Student: The site on this cupredoxin domain-containing protein features a loop glycine with its backbone open to hydrogen bonding. How does a nanobody meet it?

Target sequence: MAFGVCAAWAADTVTVSQSRRVFDPPQIDIVRGTTVRFVNDDGRLLHQVYTSSPTFSFDSGEQKPGATVEARFDKPGTFTVLCGIHPKMRLSVTVR

Starting nanobody: EVQLVESGGGLVQAGGSLRLSCVASGITISTDVMAWYRQPPGNERDWVATIGYRMTPYADSVKGRFTVSRDNAKNTLYLQMNSLEPEDTATYYCWDEDNDIWGQGTLVTVSS

A model of the two together, with the target as the first chain:
């Protein structure tokens, strides 16, 4: 019996919530190829998720309440994800 | 007493311009995330624009026509509205997101 289940692909999504003007959790450790799913759980507030580095950059633009944004992290390293609206919001992503 | 007070609304012909002011008292808004909302007659309150740290997003319906700014010396948020259309008719509210305080609103009527 061959199961066509590709569990590694399905298991490579990590969810980060944006609530009370923080990323929760505030840091994550992932393997390359992981998709991070950013959910704006912050009621009426607009957010943004972006990172800028020599090897990987991502910018969601405005992220409306309830919106989900996804980014796949394919390069090893440590990346800081920020919100351009709220200056204290910071997420550390370590990719192995 | 903490309050936000909007002013500058009125009747204007289509294609015209208005500048709305939102003056804060009892709080300092210089580093706050602030927003403008509007409520057209008989409709829900709609988001117009937000002024944040590095990003000032606008609703699609107003991009290129409206500009948010602030004057920290006057503790005042502004909305410059150009190329006004009848669909811009609404009561305009400012909101201090950090403190969750709304102003009372100022009515803008755009006639064709």
């Amino acid at each position: 019996m061959a199961f066509g289940v590709c569990a590694a692909w399905a298991a490579d999504t990590v969810t980060v919530s944006q609530s009370r003007r923080v990323f929760d959790p505030p840091q994550i450790d992932i393997v390359r190829g992981t998709t991070v799913r950013f959910v704006n759980d912050d009621g009426r507030l607009l957010h943004q998720v972006y990172t800028s580095s020599p090897t990987f950059s991502f910018d969601s633009g405005e992220q409306k309440p309830g919106a989900t944004v996804e980014a796949r992290f394919d390069k090893p390293g440590t990346f800081t994800v920020l919100c351009g609206i709220h200056p204290k919001m910071r997420l550390s992503v370590t990719v192995r | 007493e903490v309050q936000l007070v909007e002013s500058g609304g009125g009747l204007v012909q289509a294609g015209g311009s208005l500048r709305l002011s939102c003056v804060a008292s009892g709080i300092t808004i210089s580093t706050d995330v602030m927003a403008w909302y509007r409520q057209p007659p008989g409709n829900e309150r709609d988001w117009v624009a937000t002024i944040g740290y590095r990003m000032t997003p606008y609703a699609d319906s107003v991009k290129g026509r409206f500009t948010v700014s602030r004057d920290n010396a006057k503790n005042t948020l502004y909305l410059q509205m150009n190329s006004l259309e009848p669909e811009d008719t609404a009561t305009y509210y400012c909101w201090d997101e950090d403190n969750d305080i709304w102003g009372q609103g100022t009515l803008v009527t755009v006639s064709s």

Tutor: That glycine is the target's G84, numbering each chain sequentially rather than by an antibody scheme. The binder's Y53, R54 and M55, in the CDR2 loop, all form backbone hydrogen bonds with it. Nearby, binder V33 rests against target I85, and binder W47 against target L46 and E62. From CDR3, W95 and E97 cover the target's R44, L45 and H86. All structures and changes in binding here are predictions, not measurements.

Student: What happens with the binder substitutions V to Q at position 33 and R to Y at position 54?

Tutor: Predicted binding is reduced. V33, in CDR1, offers a nonpolar partner to target I85, while R54 hydrogen bonds to target Y50. The candidate has no reliable pose, so a poor match between polar glutamine and I85 is only an inference.

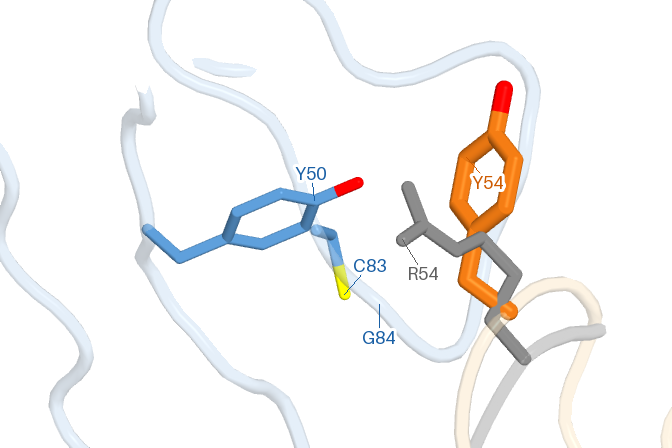
R to Y at position 54 near target Y50 and G84, with the old side chain gray, the new one orange and target residues blue. Throughout, dashed lines are the polar contacts of just the one model drawn; the text goes by what most predictions agree on, which may be fewer bonds.

Student: And P to H at position 57 with D to W at position 98?

Tutor: The modelled interface deteriorates sharply, leaving no dependable placement. In the current lead, still the starting design, P57 lies against target E62 and D98 grazes target R21. Losing proline's rigidity or adding tryptophan's bulk could be responsible.

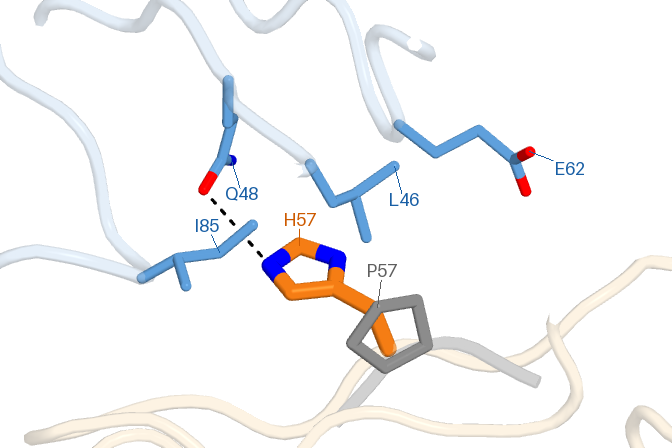
P to H at position 57, with target L46, Q48, E62 and I85.

Student: What about R to N at position 54 and E to V at position 97?

Tutor: The modelled interaction gets weaker, and the new contacts are uncertain. E97 ordinarily touches target L45 and hydrogen bonds to target H86. Valine's side chain cannot make that bond, which may contribute.

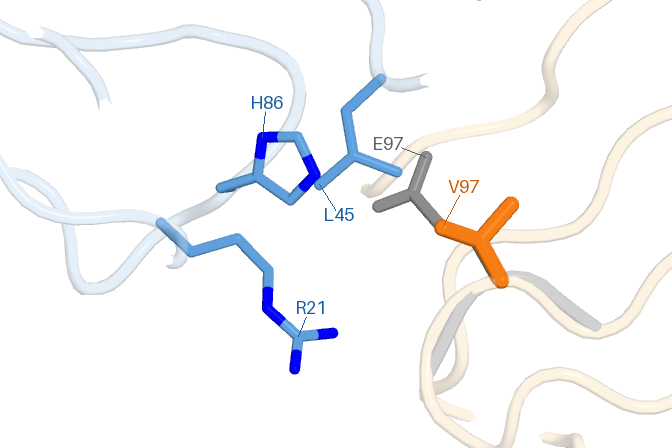
E to V at position 97, laid onto the earlier pose beside target R21, L45 and H86.

Student: Suppose we take R to K at position 54 and W to K at position 95?

Tutor: That is predicted to be very damaging, with no clear binding geometry. W95 spreads its ring against target R44 and L45. Lysine would remove that surface and bring positive charge near an arginine, though its effect is not isolated.

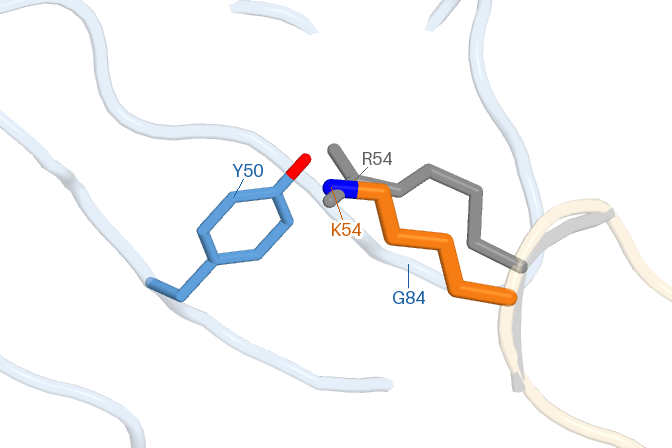
R to K at position 54, with target Y50 and G84.

Student: How about Y to P at position 53, R to L at position 54 and P to N at position 57?

Tutor: Predicted binding is greatly reduced, and no pose is trustworthy. Y53 bonds through its backbone to target G84 and I85. Proline restricts the backbone and lacks an amide hydrogen, so moving it within CDR2 plausibly distorts this pairing.

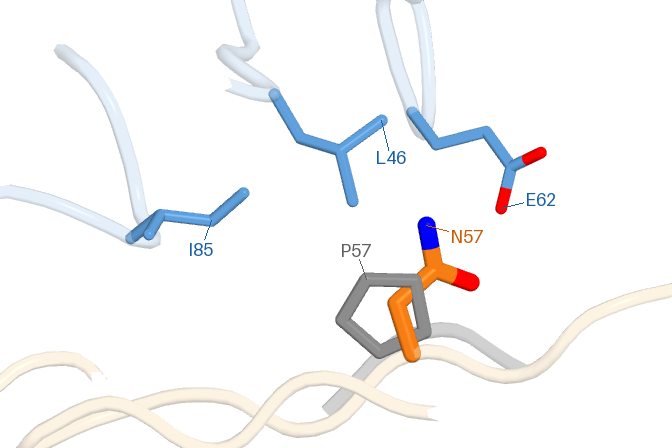
P to N at position 57, laid onto the earlier pose near target L46, E62 and I85.

Student: What of Y to E at position 53, R to K at position 54 and M to K at position 55?

Tutor: Predicted binding is essentially unchanged, so the current lead stays. E53 keeps the backbone bond to target I85 and contact with P87, but loses the bond to G84. K54 and K55 still bond to G84. K54 gives up target Y50, while K55 trades target G61, E62 and I85 for Y50 and a salt bridge with D59. Gains and losses seem to balance.

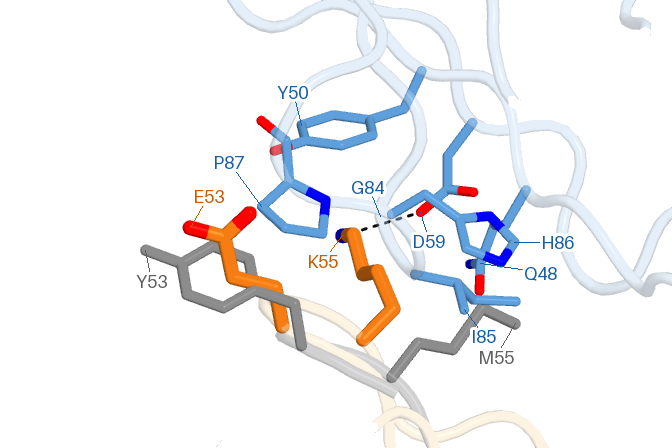
M to K at position 55 and Y to E at position 53, with target Y50, D59, G84 and P87.

Student: And G to Y at position 52 with Y to I at position 58?

Tutor: These are predicted to destabilize the complex severely, leaving its arrangement unresolved. G52 only brushes target G84 and I85, as Y58 does target E62. Yet glycine adjoins the hydrogen-bonded stretch of CDR2, where a ring may not fit.

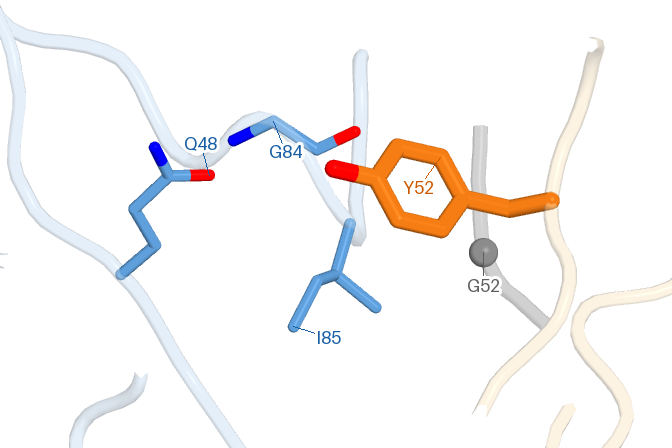
G to Y at position 52, with target Q48, G84 and I85.

Student: How do G to L at position 52 and Y to I at position 53 fare?

Tutor: The modelled interaction gets much weaker, without a credible pose. Leucine might crowd the target's G84 loop, while isoleucine removes the ring that lies on target P87.

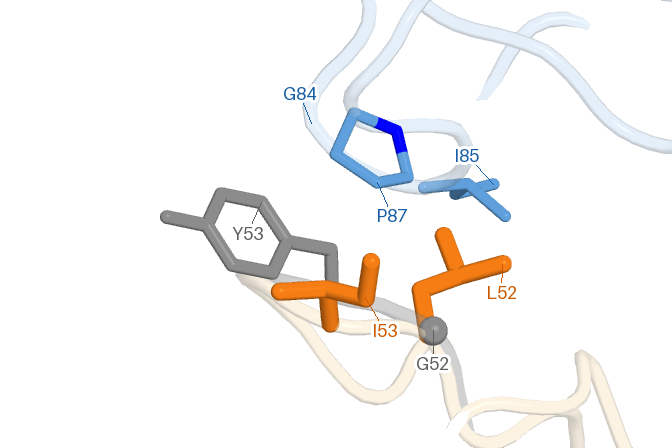
Y to I at position 53 and G to L at position 52, laid onto the earlier pose by target G84, I85 and P87.

Student: What about Y to H at position 53 and E to I at position 97?

Tutor: Predicted binding is again greatly reduced, and placement is uncertain. Histidine offers target P87 a smaller ring, and isoleucine cannot replace glutamate's hydrogen bond to target H86. Either could matter.

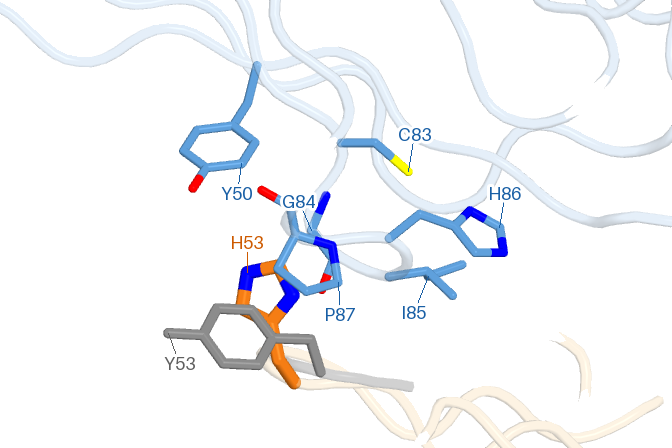
Y to H at position 53, with target G84, I85, H86 and P87.

Student: Consider V to L at position 33, G to A at position 52 and E to Y at position 97.

Tutor: The modelled interface deteriorates badly. All three residues grow, two beside target I85 and one beside target L45 and H86. Crowding is plausible, but there is no firm pose to confirm it.

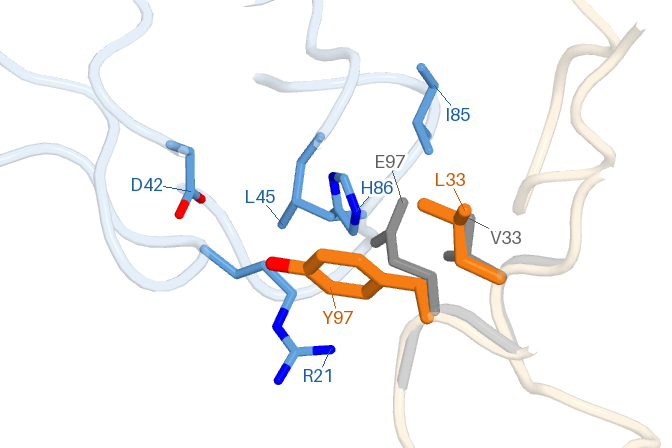
E to Y at position 97 and V to L at position 33, laid onto the earlier pose near target L45, I85 and H86.

Student: And G to L at position 52 with E to Y at position 97?

Tutor: This pair is predicted to be highly damaging too, with no settled geometry. Keeping V33 is evidently not enough when the glycine beside target G84 and the glutamate bonded to target H86 are both replaced.

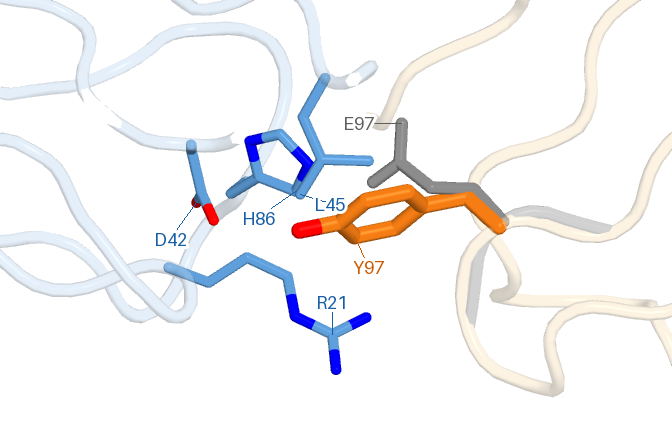
E to Y at position 97, laid onto the earlier pose by target R21, D42, L45 and H86.

Student: What follows from M to R at position 34 and R to F at position 54?

Tutor: The modelled interaction gets weaker. F54 retains the backbone bond to target G84 but loses target Y50, and binder P57 slips off target E62. Position 34, in CDR1, makes no lasting target contact either way. It usually points into the nanobody's core, so arginine might act indirectly.

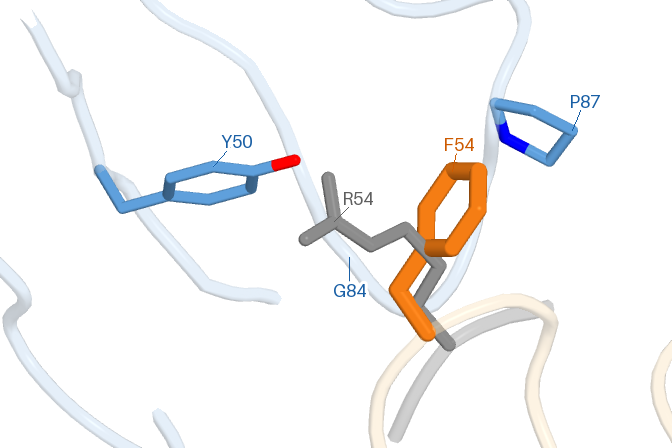
R to F at position 54, with target Y50, G84 and P87.

Student: How about T to E at position 50 and Y to Q at position 58?

Tutor: Predicted binding is reduced. Binder T50 and Y58 merely skim target L46 and E62, respectively, and the candidate cannot be placed reliably, so the contacts do not explain the result.

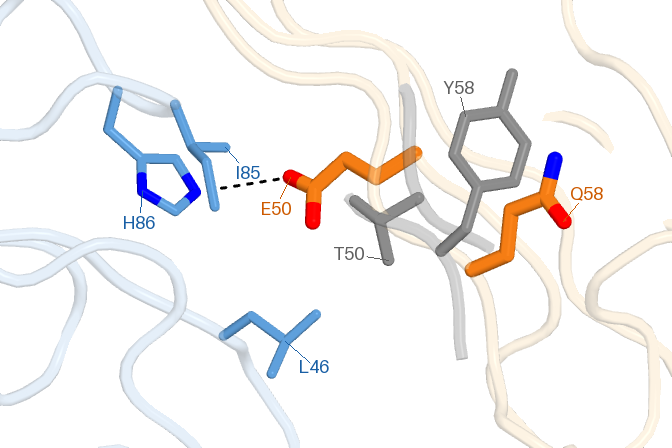
T to E at position 50 and Y to Q at position 58, with target L46, I85 and H86.

Student: And R to I at position 54 with M to Y at position 55?

Tutor: Predicted binding is improved, and both substitutions enter the current lead. I54 loses target Y50 but keeps the backbone bond to G84. Y55 preserves methionine's contacts with target Q48, G61, E62, G84 and I85, adding a hydrogen bond to the E62 backbone. A ring may fill this space better, though neither substitution is tested alone.

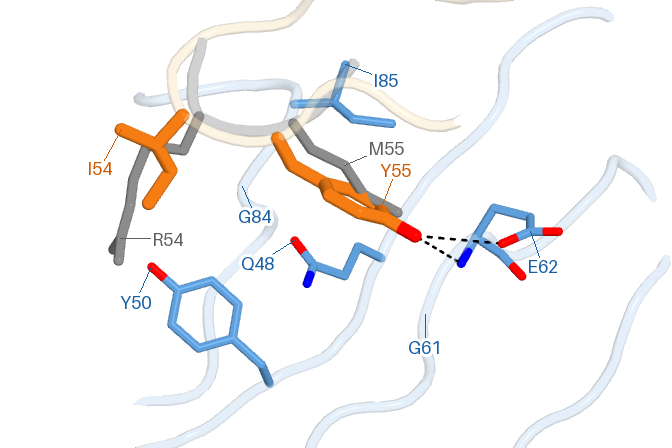
M to Y at position 55 and R to I at position 54, with target Q48, Y50, E62 and G84.

Student: What about G to S at position 52 and Y to T at position 55?

Tutor: They are predicted to destabilize the complex greatly, and no convincing pose emerges. Threonine is probably too short to span target Q48, E62 and I85 as tyrosine does, and even serine may be awkward in glycine's place.

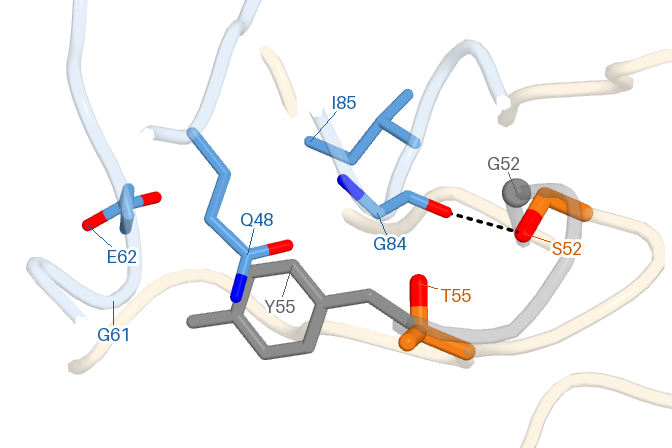
Y to T at position 55 and G to S at position 52, with target Q48, E62, G84 and I85.

Student: What of Y to F at position 55, Y to H at position 58 and D to N at position 98?

Tutor: The modelled interface improves, making this candidate the current lead. F55 keeps tyrosine's packing without the hydrogen bond to target E62, so that bond appears dispensable. H58 still just grazes E62, and position 98 has no persistent contact before or after. The contacts leave the gain unexplained.

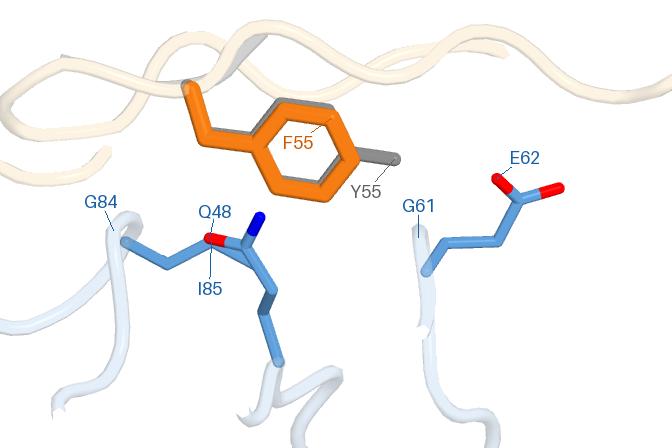
Y to F at position 55, with target Q48, G61, E62, G84 and I85.

Student: And F to L at position 55 with E to L at position 97?

Tutor: The modelled interaction gets far weaker, with the pose in doubt. In the current lead, E97 forms a salt bridge with target R21 besides bonding to target H86. Leucine's side chain can do neither, and at position 55 it offers less surface than the ring.

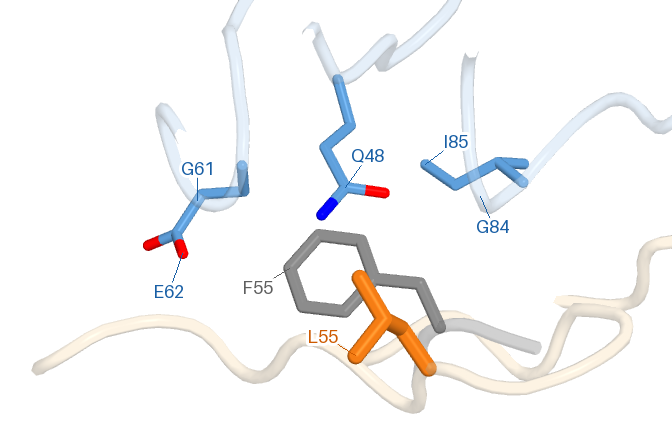
F to L at position 55, laid onto the earlier pose among target Q48, E62, G84 and I85.

Student: How do G to A at position 52, H to D at position 58 and E to R at position 97 fare?

Tutor: Predicted binding is sharply reduced, and the current lead stands. Arginine could repel target R21, aspartate could repel target E62, and alanine could crowd target G84. Without a reliable pose, these remain inferences.

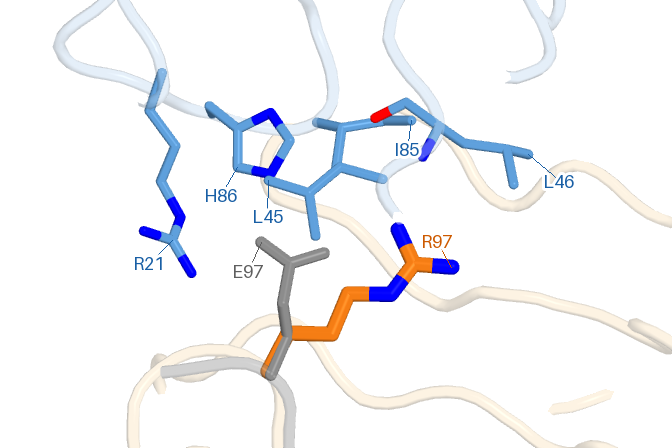
E to R at position 97, laid onto the earlier pose near target R21, L45 and H86.

Student: Which design comes out best overall?

Tutor: The one carrying I54, F55, H58 and N98. Its predicted binding is greatly improved over the start, with moderate confidence in the modelled interface.

Final sequence: EVQLVESGGGLVQAGGSLRLSCVASGITISTDVMAWYRQPPGNERDWVATIGYIFTPHADSVKGRFTVSRDNAKNTLYLQMNSLEPEDTATYYCWDENNDIWGQGTLVTVSS

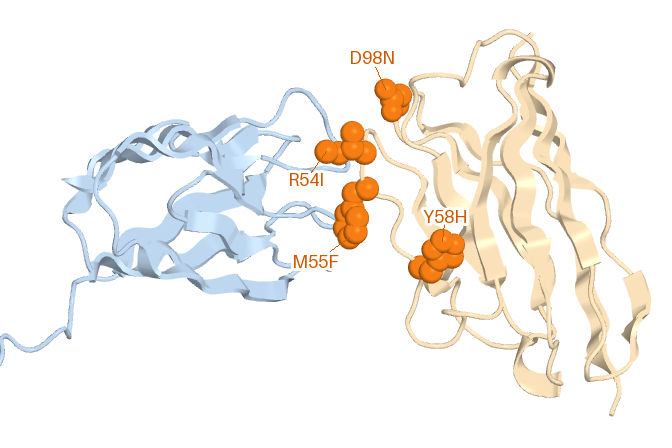
The whole final complex, with the target pale blue, the binder pale orange and side chains that differ from the start as orange spheres.

Student: So what does this target want from a binder?

Tutor: The predictions favor a CDR2 backbone at positions 53 to 55 that pairs with target G84 and I85. Position 54 can do without arginine, and the best combination has isoleucine there beside an aromatic ring at 55, set among target Q48, G61, E62 and I85. Around these, nonpolar surfaces supply the packing: binder V33 on target I85, W47 on L46, Y53 on P87, P57 on E62 and W95 on R44.

They also favor glutamate at position 97, facing target R21 and H86. The final model has further salt bridges from binder D100 to target R44 and binder K63 to target E62, although binder D60 puts a like charge near E62.

The main things to avoid are replacing the binder's G52 or E97. Every candidate that does either has reduced predicted binding, though always alongside other substitutions, so their individual importance remains an inference.